# Nanobody design against the MGS-like domain of carbamoyl phosphate synthase

The target is the MGS-like domain of the carbamoyl phosphate synthase large chain from Macrococcus caseolyticus.

Target sequence: LQVKDHGTVLITVADKDKAEALGLAKRFHEVGYRIMATSGTAKLLKENDIPVVEVSKIGNEFNLLDVIRDGHVQIVINTMTKGKQIERDGFQIRRDSVDNGVPCLTSLDTARALLEVIESMTFNMNQM

The binder is a 120-residue nanobody (VHH), starting from this sequence: QVQLQESGGGLVQAGGSLRLSCAASGSTDDILSQGWYRQAPGKEREFVAGIRSTGKKNYADSVKGRFTISRDNDTVYLQMNSLKPEDTAVYYCAAQLFPGPGSNSSGRYWGQGTQVTVSS

A model of the two together, with the target as the first chain:
């Protein structure tokens, strides 16, 4: 897994995960990451003064797949819940992420573990 | 932050053409996408055409084949051919950037709008 100490994280999470995702987003922002998110998540981040680019859902202009394909995103966090359309969307996101070499994390526990690695890399560079 | 200035609107007969321009100034290096939206009286603002930083273009179904978006440096153009009365609206230029110091928290910027009126 190639881990960078800066970049853009795309966050699209189920409603039940939004509170925990807010905490992770704050930590990503603090280490220098830029954040893109879908409308519900983006609204929460804006309400908490976290800079965020709102991206639309698949099927609309300037959507999740567009930003992955355009090379703007270095990490994807996708925890959307089950449902036929949601499962189809998740498959497209994972496929496009793999095709573009972008890690796609499907749990917040995994996202937290990756963030801890990133934070450690940032700390080690600052000790030089 | 960026400032967007539209020009090129006006009155035109059905079947005619117009070319809209949107000049962007300010901190334009981080533009992710630019495009055009329109709003007819009594209707919601709707997407018309967009161009992403990669050069990829998107069009609303209602304008495909008639409208062409293009970009030259920091200016985006919308060539509108075969205009119809239903194309009558205020056209707004839009840009999406990453939020940063001195920019708004959404990174979304709008021009003031330019009126396009297509008479039959």
């Amino acid at each position: 897994l190639q881990v960078k100490d800066h970049g853009t994280v795309l966050i699209t999470v189920a409603d039940k995960d939004k509170a925990e995702a807010l905490g992770l987003a704050k930590r990503f922002h603090e280490v220098g990451y830029r954040i893109m998110a879908t409308s519900g998540t983006a609204k929460l981040l804006k309400e908490n003064d976290i800079p965020v680019v709102e991206v639309s859902k698949i099927g609309n202009e300037f959507n999740l797949l567009d930003v992955i394909r355009d090379g703007h995103v270095q990490i994807v966090i996708n925890t959307m819940t089950k449902g036929k359309q949601i499962e189809r969307d998740g498959f497209q996101i994972r496929r496009d992420s793999v095709d573009n070499g972008v890690p796609c994390l499907t749990s917040l526990d995994t996202a937290r573990a990756l963030l801890e690695v990133i934070e450690s890399m940032t700390f080690n560079m600052n000790q030089m | 932050q960026v400032q967007l200035q539209e020009s090129g609107g006006g009155l035109v007969q059905a079947g005619g053409s117009l070319r809209l321009s949107c000049a962007a100034s300010g901190s334009t290096d981080d533009i992710l996408s630019q495009g055009w939206y329109r709003q007819a009286p009594g209707k919601e603002r709707e997407f018309v055409a967009g161009i992403r930083s990669t050069g990829k273009k998107n069009y609303a179904d209602s304008v495909k084949g008639r409208f062409t978006i293009s970009r030259d440096n920091d200016t985006v153009y919308l060539q509108m051919n075969s205009l119809k009365p239903e194309d009558t609206a205020v056209y707004y230029c839009a840009a999406q950037l990453f939020p940063g110091p001195g920019s708004n928290s959404s990174g979304r910027y709008w021009g003031q709008g330019t009126q396009v009126t297509v008479s039959s």

The site combines a largely hydrophobic patch (target Met36, Val53 and Phe62) with a charged rim that includes target Arg34, Glu61, Asp66 and Asp70. Numbering runs sequentially along each chain and follows no antibody scheme.

All structures and outcomes here come from model predictions, and none from experiment. Each variant makes substitutions in the current lead, initially the starting nanobody, and is compared with it.

## Serine 53 to arginine, threonine 54 to isoleucine

In CDR2, Ser53 hydrogen-bonds to target His72 and Thr54 rests against target Asp70. Predicted affinity is much lower, and the model cannot place the variant reliably. Both substitutions trade a small hydroxyl-bearing side chain for a larger one, which may suit this polar edge poorly.

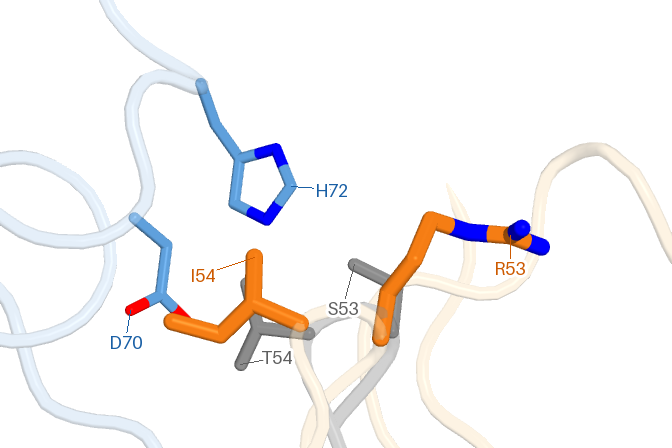
Threonine 54 to isoleucine and serine 53 to arginine near target Asp70 and His72, with old side chains gray, new ones orange and target residues blue. The close-ups each come from a single predicted structure, whose polar contacts are dashed; the discussion ignores those that don't recur across predictions.

## Leucine 32 to asparagine, arginine 52 to lysine, leucine 97 to isoleucine, serine 105 to asparagine

Binder Leu32 lies against target Met36, Val53, Phe62 and His72, and Arg52 forms salt bridges with target Asp66 and Asp70. Leu97 and Ser105 only graze target Val53 and Val52, respectively. Computed binding goes down sharply, leaving no dependable structure. A polar asparagine on the hydrophobic patch is a plausible cause, though it is not tested alone.

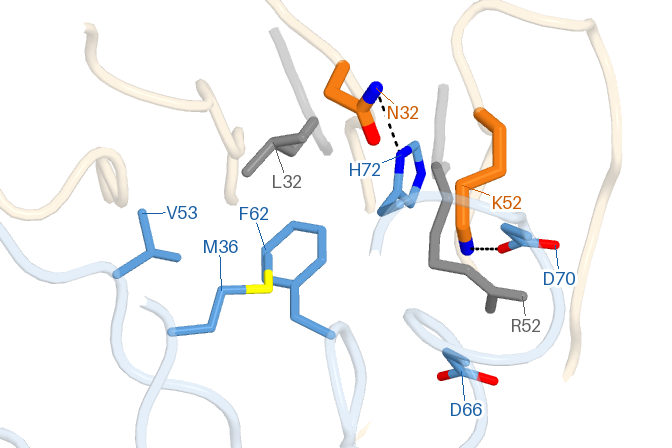
Arginine 52 to lysine and leucine 32 to asparagine, with target Met36, Val53, Phe62, Asp66, Asp70 and His72.

## Asparagine 58 to lysine

Asn58, in CDR2, has no consistent contact with the target. The variant scores below the current lead. Its placement is uncertain, so contacts offer no explanation.

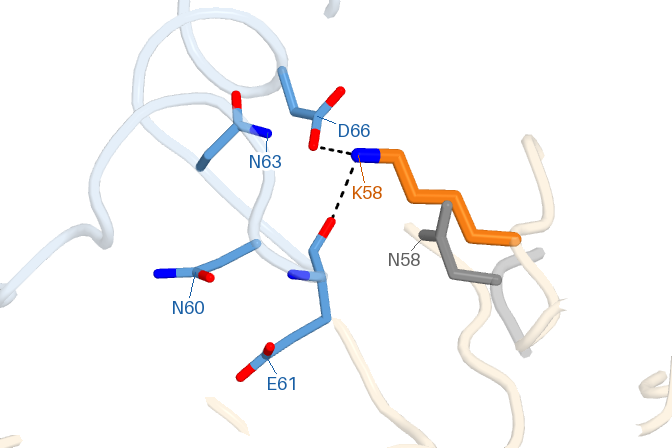
Asparagine 58 to lysine, with target Asn60, Glu61, Asn63 and Asp66.

## Serine 33 to asparagine, arginine 52 to valine, phenylalanine 98 to glutamine, serine 106 to threonine

Binder Ser33 touches target Phe62, and Arg52 pairs with the target's aspartates. In CDR3, Phe98 covers target Thr8, Arg34, Met36 and Val53, while Ser106 brushes target Lys46, Val52 and Val53. The calculation strongly disfavors this set and settles on no binding mode. Losing hydrophobic cover at position 98 may contribute.

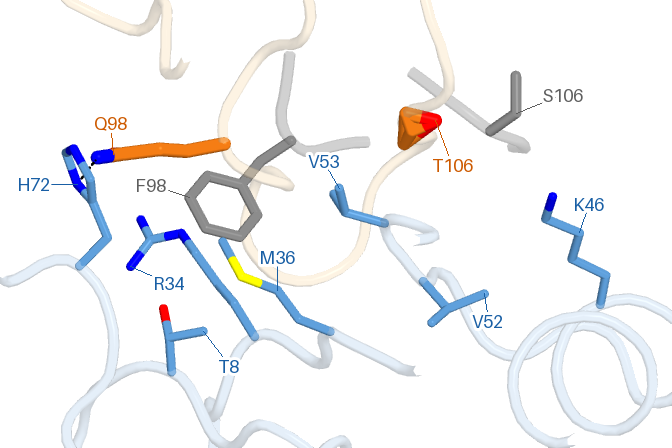
Phenylalanine 98 to glutamine and serine 106 to threonine, with target Thr8, Arg34, Met36, Lys46 and Val53.

## Phenylalanine 98 to isoleucine

Here only Phe98 changes, over target Thr8, Arg34, Met36 and Val53. The substitution is predicted to diminish binding greatly, and no reliable complex emerges. Hydrophobicity alone seems insufficient: isoleucine branches next to the backbone and may fit these target strands poorly.

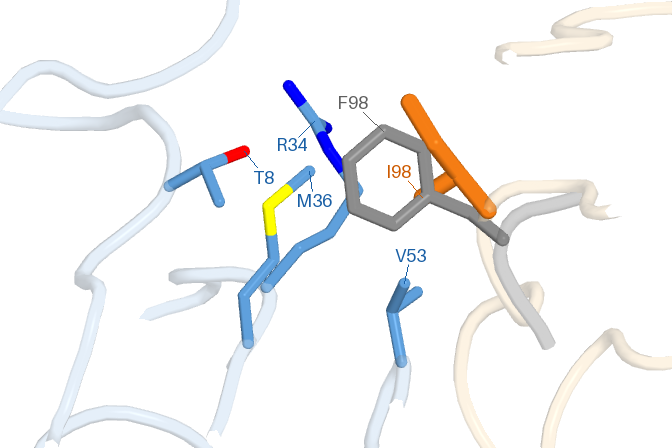
Phenylalanine 98 to isoleucine, with target Thr8, Arg34, Met36 and Val53.

## Serine 33 to lysine, arginine 52 to threonine, threonine 54 to arginine, proline 99 to isoleucine

Binder Ser33 meets target Phe62, Arg52 and Thr54 face the acidic rim, and Pro99 sits against target Pro51 and Val52. This variant scores far below the current lead and cannot be positioned with confidence. A charge beside target Phe62 or a CDR3 loosened by losing proline could be responsible.

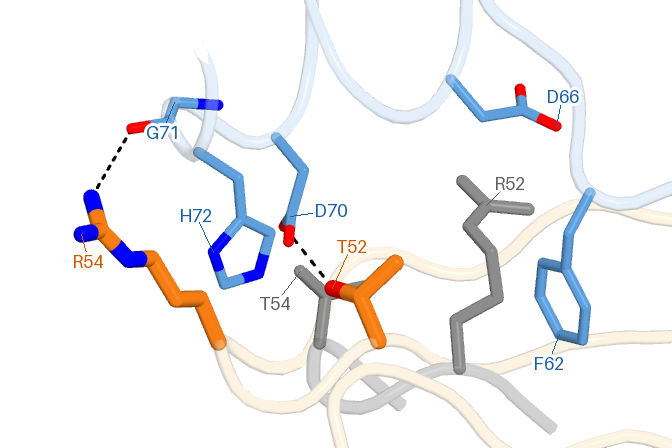
Arginine 52 to threonine and threonine 54 to arginine, with target Phe62, Asp66, Asp70 and His72.

## Arginine 52 to threonine, glutamine 96 to leucine

Binder Arg52 bridges target Asp66 and Asp70, and Gln96 lies on target Val53 and Phe62. Predicted affinity is much higher, and the variant becomes the current lead.

Thr52 now touches target Phe62, while Leu96 keeps the glutamine's partners. Binder Lys56 takes over the salt bridge to target Asp66, and Ser106 gains a backbone-to-backbone hydrogen bond with target Glu54. Leucine probably suits the hydrophobic patch better than an amide does, but the substitutions share the credit.

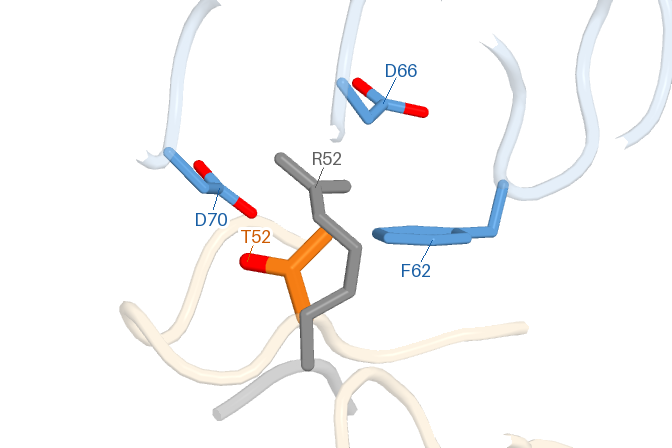
Arginine 52 to threonine, with target Phe62, Asp66 and Asp70.

## Leucine 97 to phenylalanine, phenylalanine 98 to tryptophan, asparagine 104 to tyrosine, serine 105 to threonine

Binder Phe98 covers the strands around target Met36, and Asn104 has a backbone hydrogen bond with target Lys46. Leu97 and Ser105 skim target Val53 and Lys46, respectively. Computed binding goes down.

Trp98 additionally reaches target Ile35, Tyr104 rests on target Pro51, and Phe97 and Thr105 remain peripheral. The backbone hydrogen bonds to target Lys46 and Glu54 disappear, suggesting that the added bulk displaces CDR3.

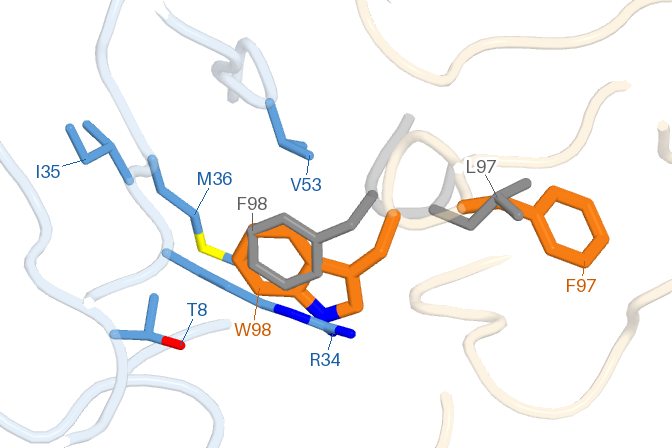
Phenylalanine 98 to tryptophan and leucine 97 to phenylalanine, with target Thr8, Arg34, Ile35, Met36 and Val53.

## Asparagine 58 to lysine, with Thr52 and Leu96 present

Binder Asn58 now makes faint contact with target Asn60 and Asp66. The calculation favors the lysine, which is carried forward.

Lys58 lies along target Glu61 and Phe62 and replaces binder Lys56 in the salt bridge with target Asp66. Binder Ser106 also gains a hydrogen bond to target Lys46. The same substitution was disfavored in the starting design, perhaps because binder Arg52 already occupied that aspartate.

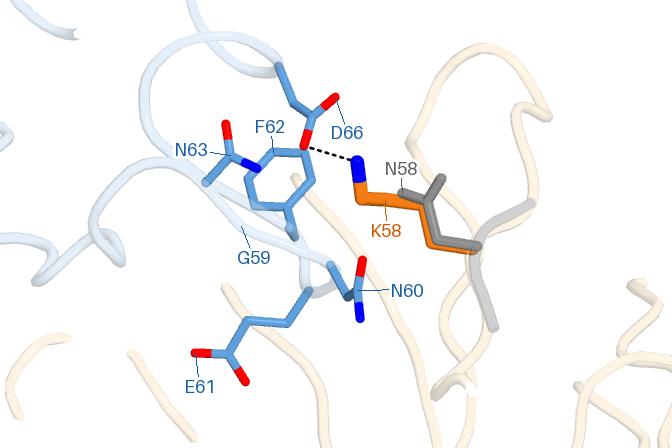
Asparagine 58 to lysine, with target Asn60, Glu61, Phe62 and Asp66.

## Arginine 108 to aspartate

Arg108, in CDR3, has no lasting target contact. Reversing its charge is predicted to diminish binding severely and leaves the complex unresolved. The contacts do not account for this.

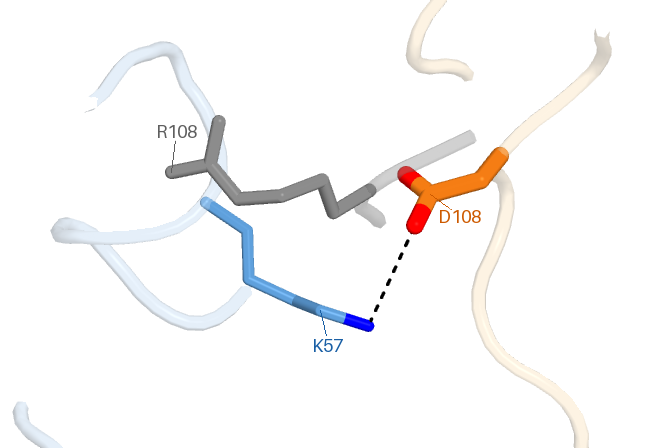
Arginine 108 to aspartate, with target Lys57.

## Phenylalanine 98 to leucine

Binder Phe98 still spans target Thr8, Arg34, Met36 and Val53. Predicted affinity is essentially unchanged, so the current lead stays.

Leu98 keeps target Arg34 and Met36. Binder Pro99 shifts from target Val52 to Val53 and gains a backbone hydrogen bond with target Arg34, perhaps offsetting Leu32's lost contacts with target Met36 and Val53. The earlier isoleucine result may reflect either its shape or its different background.

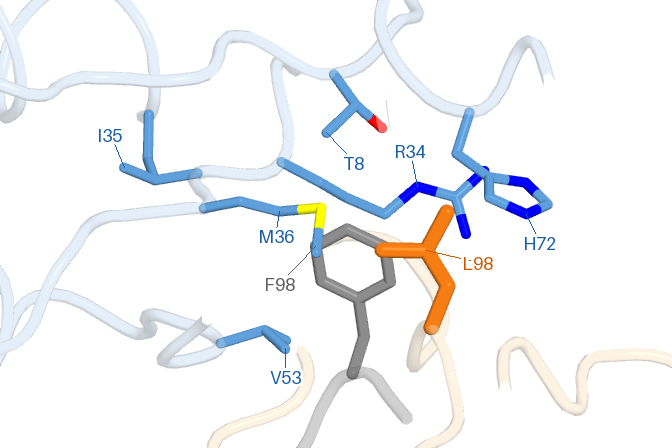
Phenylalanine 98 to leucine, with target Thr8, Arg34, Met36 and Val53.

## Serine 33 to arginine, serine 105 to leucine

Binder Ser33 contacts target Phe62, whereas Ser105 just reaches target Lys46. Computed binding goes down steeply, with no trustworthy placement. As with lysine earlier, a charge at position 33 may be unwelcome beside the target's ring, though neither is tested alone.

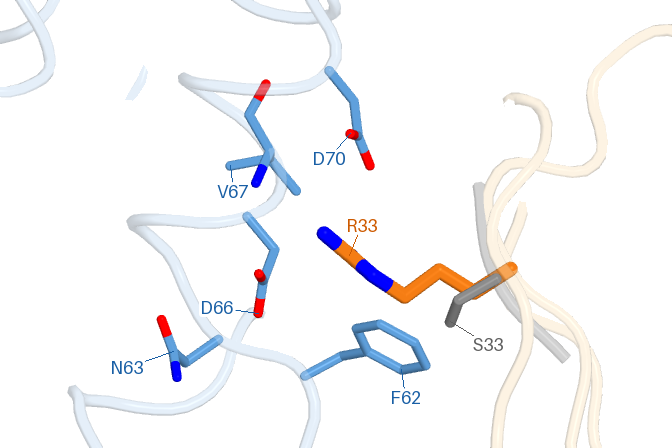
Serine 33 to arginine, with target Phe62, Asn63, Asp66, Val67 and Asp70.

## Phenylalanine 98 to methionine

The substitution removes the binder's ring from target Thr8, Arg34, Met36 and Val53. The variant scores about level with the current lead and is not kept.

Met98 retains these partners except Val53. Binder Pro99 again gains the hydrogen bond with target Arg34, while Asn104 loses its bond with target Lys46. Position 98 apparently does not require an aromatic ring in this background.

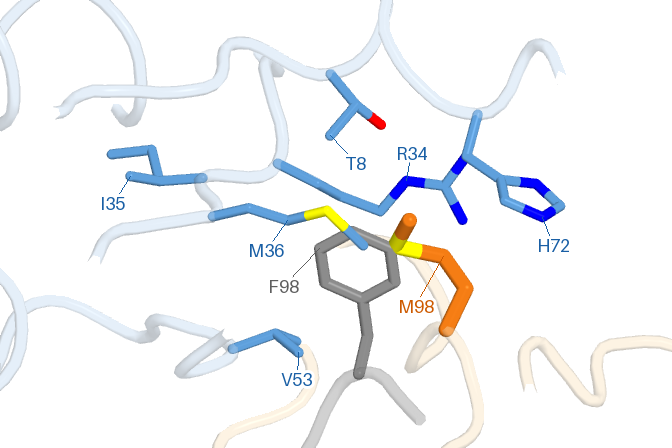
Phenylalanine 98 to methionine, with target Thr8, Arg34, Met36 and Val53.

## Aspartate 30 to methionine, leucine 32 to methionine, tyrosine 59 to valine, serine 106 to valine

Binder Asp30 grazes target Arg34, Leu32 sits on the hydrophobic patch, and Tyr59 has no regular contact. Ser106 hydrogen-bonds to target Lys46 and, through its backbone, to target Glu54. The variant is heavily disfavored by the calculation, and its position is uncertain. Removing polar partners from target Arg34 and Lys46 is one possible cost.

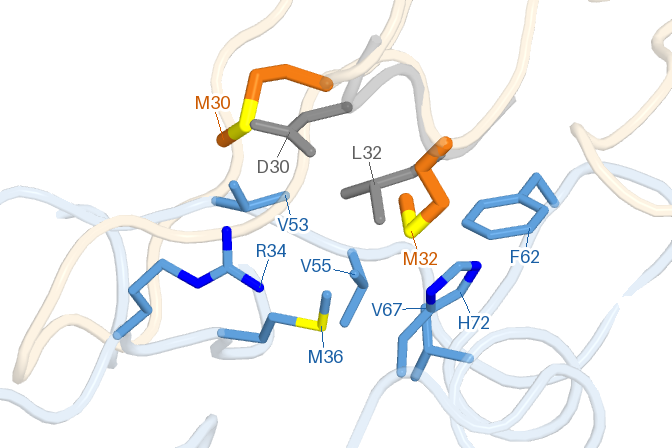
Leucine 32 to methionine and aspartate 30 to methionine, laid onto the earlier design's pose, with target Arg34, Met36, Val53, Phe62 and His72.

## Serine 33 to valine, leucine 97 to tyrosine, proline 99 to leucine, serine 106 to glutamate

Binder Ser33 touches target Phe62, Leu97 brushes target Val53, Pro99 meets target Val52, and Ser106 bonds with target Lys46 and Glu54. Predicted affinity is far lower.

Val33 and Tyr97 keep the old contacts, but Leu99 only skims the target. Glu106 forms a salt bridge with target Lys46, yet brings its negative charge close to target Glu54. Binder Leu32 and Leu96 both lose target Phe62. Repulsion and a loosened hydrophobic core may outweigh the new bridge.

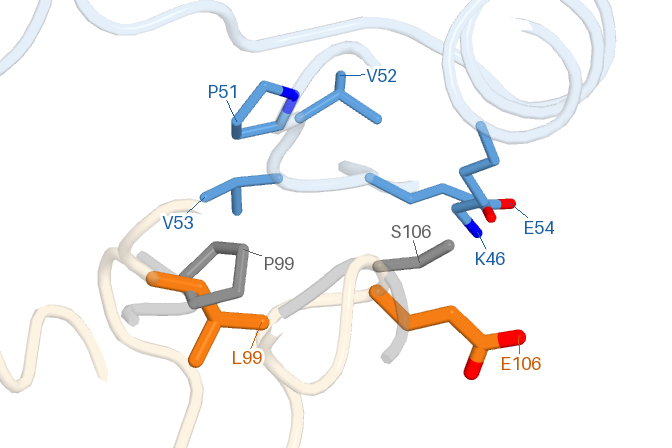
Serine 106 to glutamate and proline 99 to leucine, with target Lys46, Pro51, Val52, Val53 and Glu54.

## Leucine 32 to tyrosine, threonine 54 to tryptophan, asparagine 104 to tyrosine, glycine 107 to asparagine

Binder Leu32 occupies the hydrophobic patch, Thr54 hydrogen-bonds to target Asp70, Asn104 has its backbone bond with target Lys46, and Gly107 lightly touches target Val52. The variant scores far below the current lead and yields no credible complex. Large rings at positions 32 and 54 may crowd the surface around target His72.

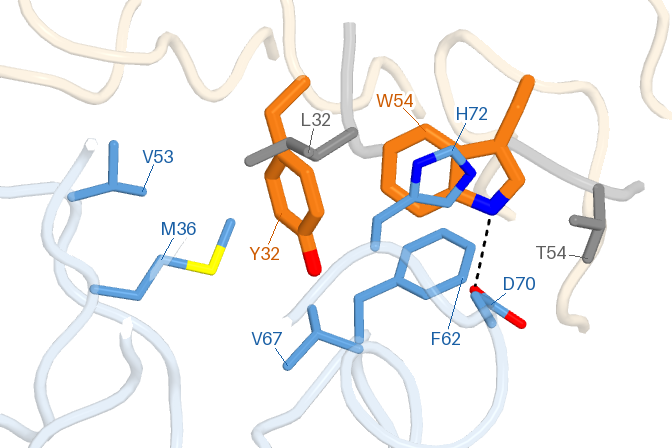
Leucine 32 to tyrosine and threonine 54 to tryptophan, with target Met36, Val53, Phe62, Asp70 and His72.

## Serine 33 to phenylalanine, phenylalanine 98 to leucine, serine 106 to aspartate, arginine 108 to aspartate

Binder Ser33 meets target Phe62, Phe98 covers the strands, Ser106 bonds with target Lys46 and Glu54, and Arg108 has no stable partner. Together the substitutions are predicted to boost binding, and all are carried forward.

Phe33 lies against target Phe62, and Leu98 against target Thr8, Arg34 and Met36. Asp106 forms a salt bridge with target Lys46, and both new aspartates touch target Lys57. Target Ile58 joins the interface, meeting binder Tyr37, Leu96 and Asp108. Alone, Leu98 was neutral and Asp108 strongly disfavored, so the gain probably depends on Phe33, Asp106 or the combination.

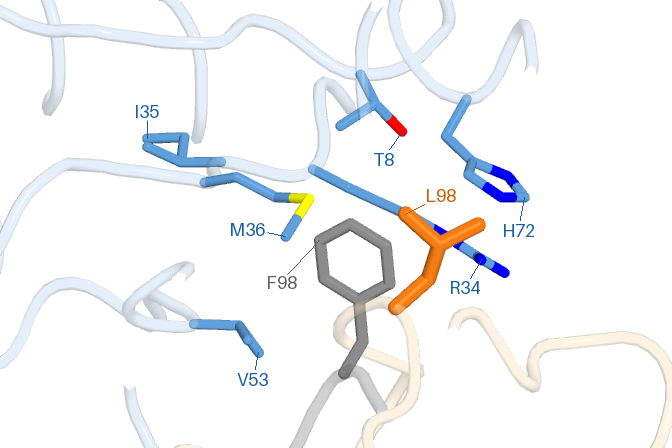
Phenylalanine 98 to leucine, with target Thr8, Arg34, Ile35, Met36, Val53 and His72.

## Aspartate 30 to asparagine, phenylalanine 33 to tryptophan

Binder Asp30 now forms a salt bridge with target Arg34, and Phe33 rests on target Phe62. Computed binding holds about steady, and the current lead is retained.

Asn30 gives up the bridge, while Trp33 extends to target Glu61. Binder Ala94 and Leu98 gain contacts, but Tyr37 loses its hydrogen bond to the target Ile58 backbone. Gains and losses appear to cancel.

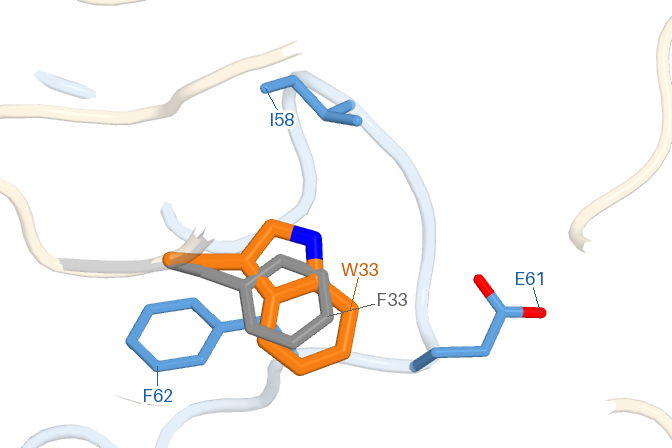
Phenylalanine 33 to tryptophan, with target Ile58, Glu61 and Phe62.

## The resulting design

The best design overall carries Phe33, Thr52, Lys58, Leu96, Leu98, Asp106 and Asp108. Its predicted affinity is much higher than the starting nanobody's, and its interface is modelled with confidence.

Final sequence: QVQLQESGGGLVQAGGSLRLSCAASGSTDDILFQGWYRQAPGKEREFVAGITSTGKKKYADSVKGRFTISRDNDTVYLQMNSLKPEDTAVYYCAALLLPGPGSNSDGDYWGQGTQVTVSS

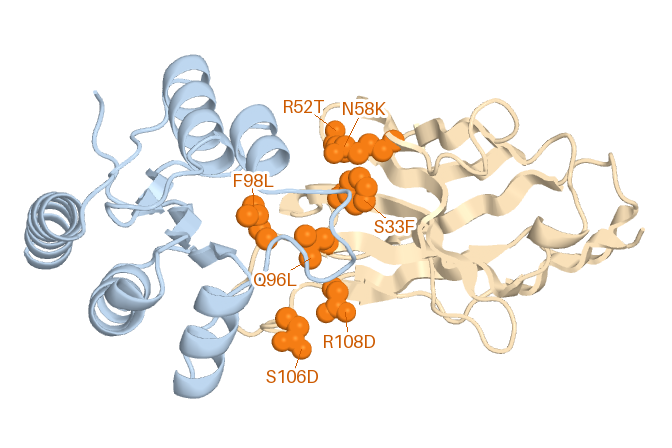
The whole final complex, with the target pale blue, the binder pale orange and side chains that differ from the start as orange spheres.

## What this target wants from a binder

The predictions favor a hydrophobic center. Binder Leu32, Phe33, Thr52 and Leu96 gather around target Phe62, and Leu96 also reaches target Val53 and Ile58, the latter alongside framework Tyr37 and Trp110. Position 98 covers target Arg34 and Met36, where phenylalanine, leucine and methionine perform comparably, with Pro99 beside it.

At the rim, they favor complementary charges and small polar groups: binder Lys58 for target Asp66, Asp106 for target Lys46, and Ser53 and Thr54 for target His72 and Asp70. Binder Asp30 pairs with target Arg34 but appears less essential.

The predictions argue against isoleucine at 98, at least in the starting background. Less directly, since these substitutions come in groups, they discourage positive charge at 33, bulk at 53 and 54, glutamate at 106, and replacing Leu32 or Pro99. Charges depend on context: Lys58 and Asp108 each belong to the best design, yet each is disfavored when introduced alone into an earlier lead.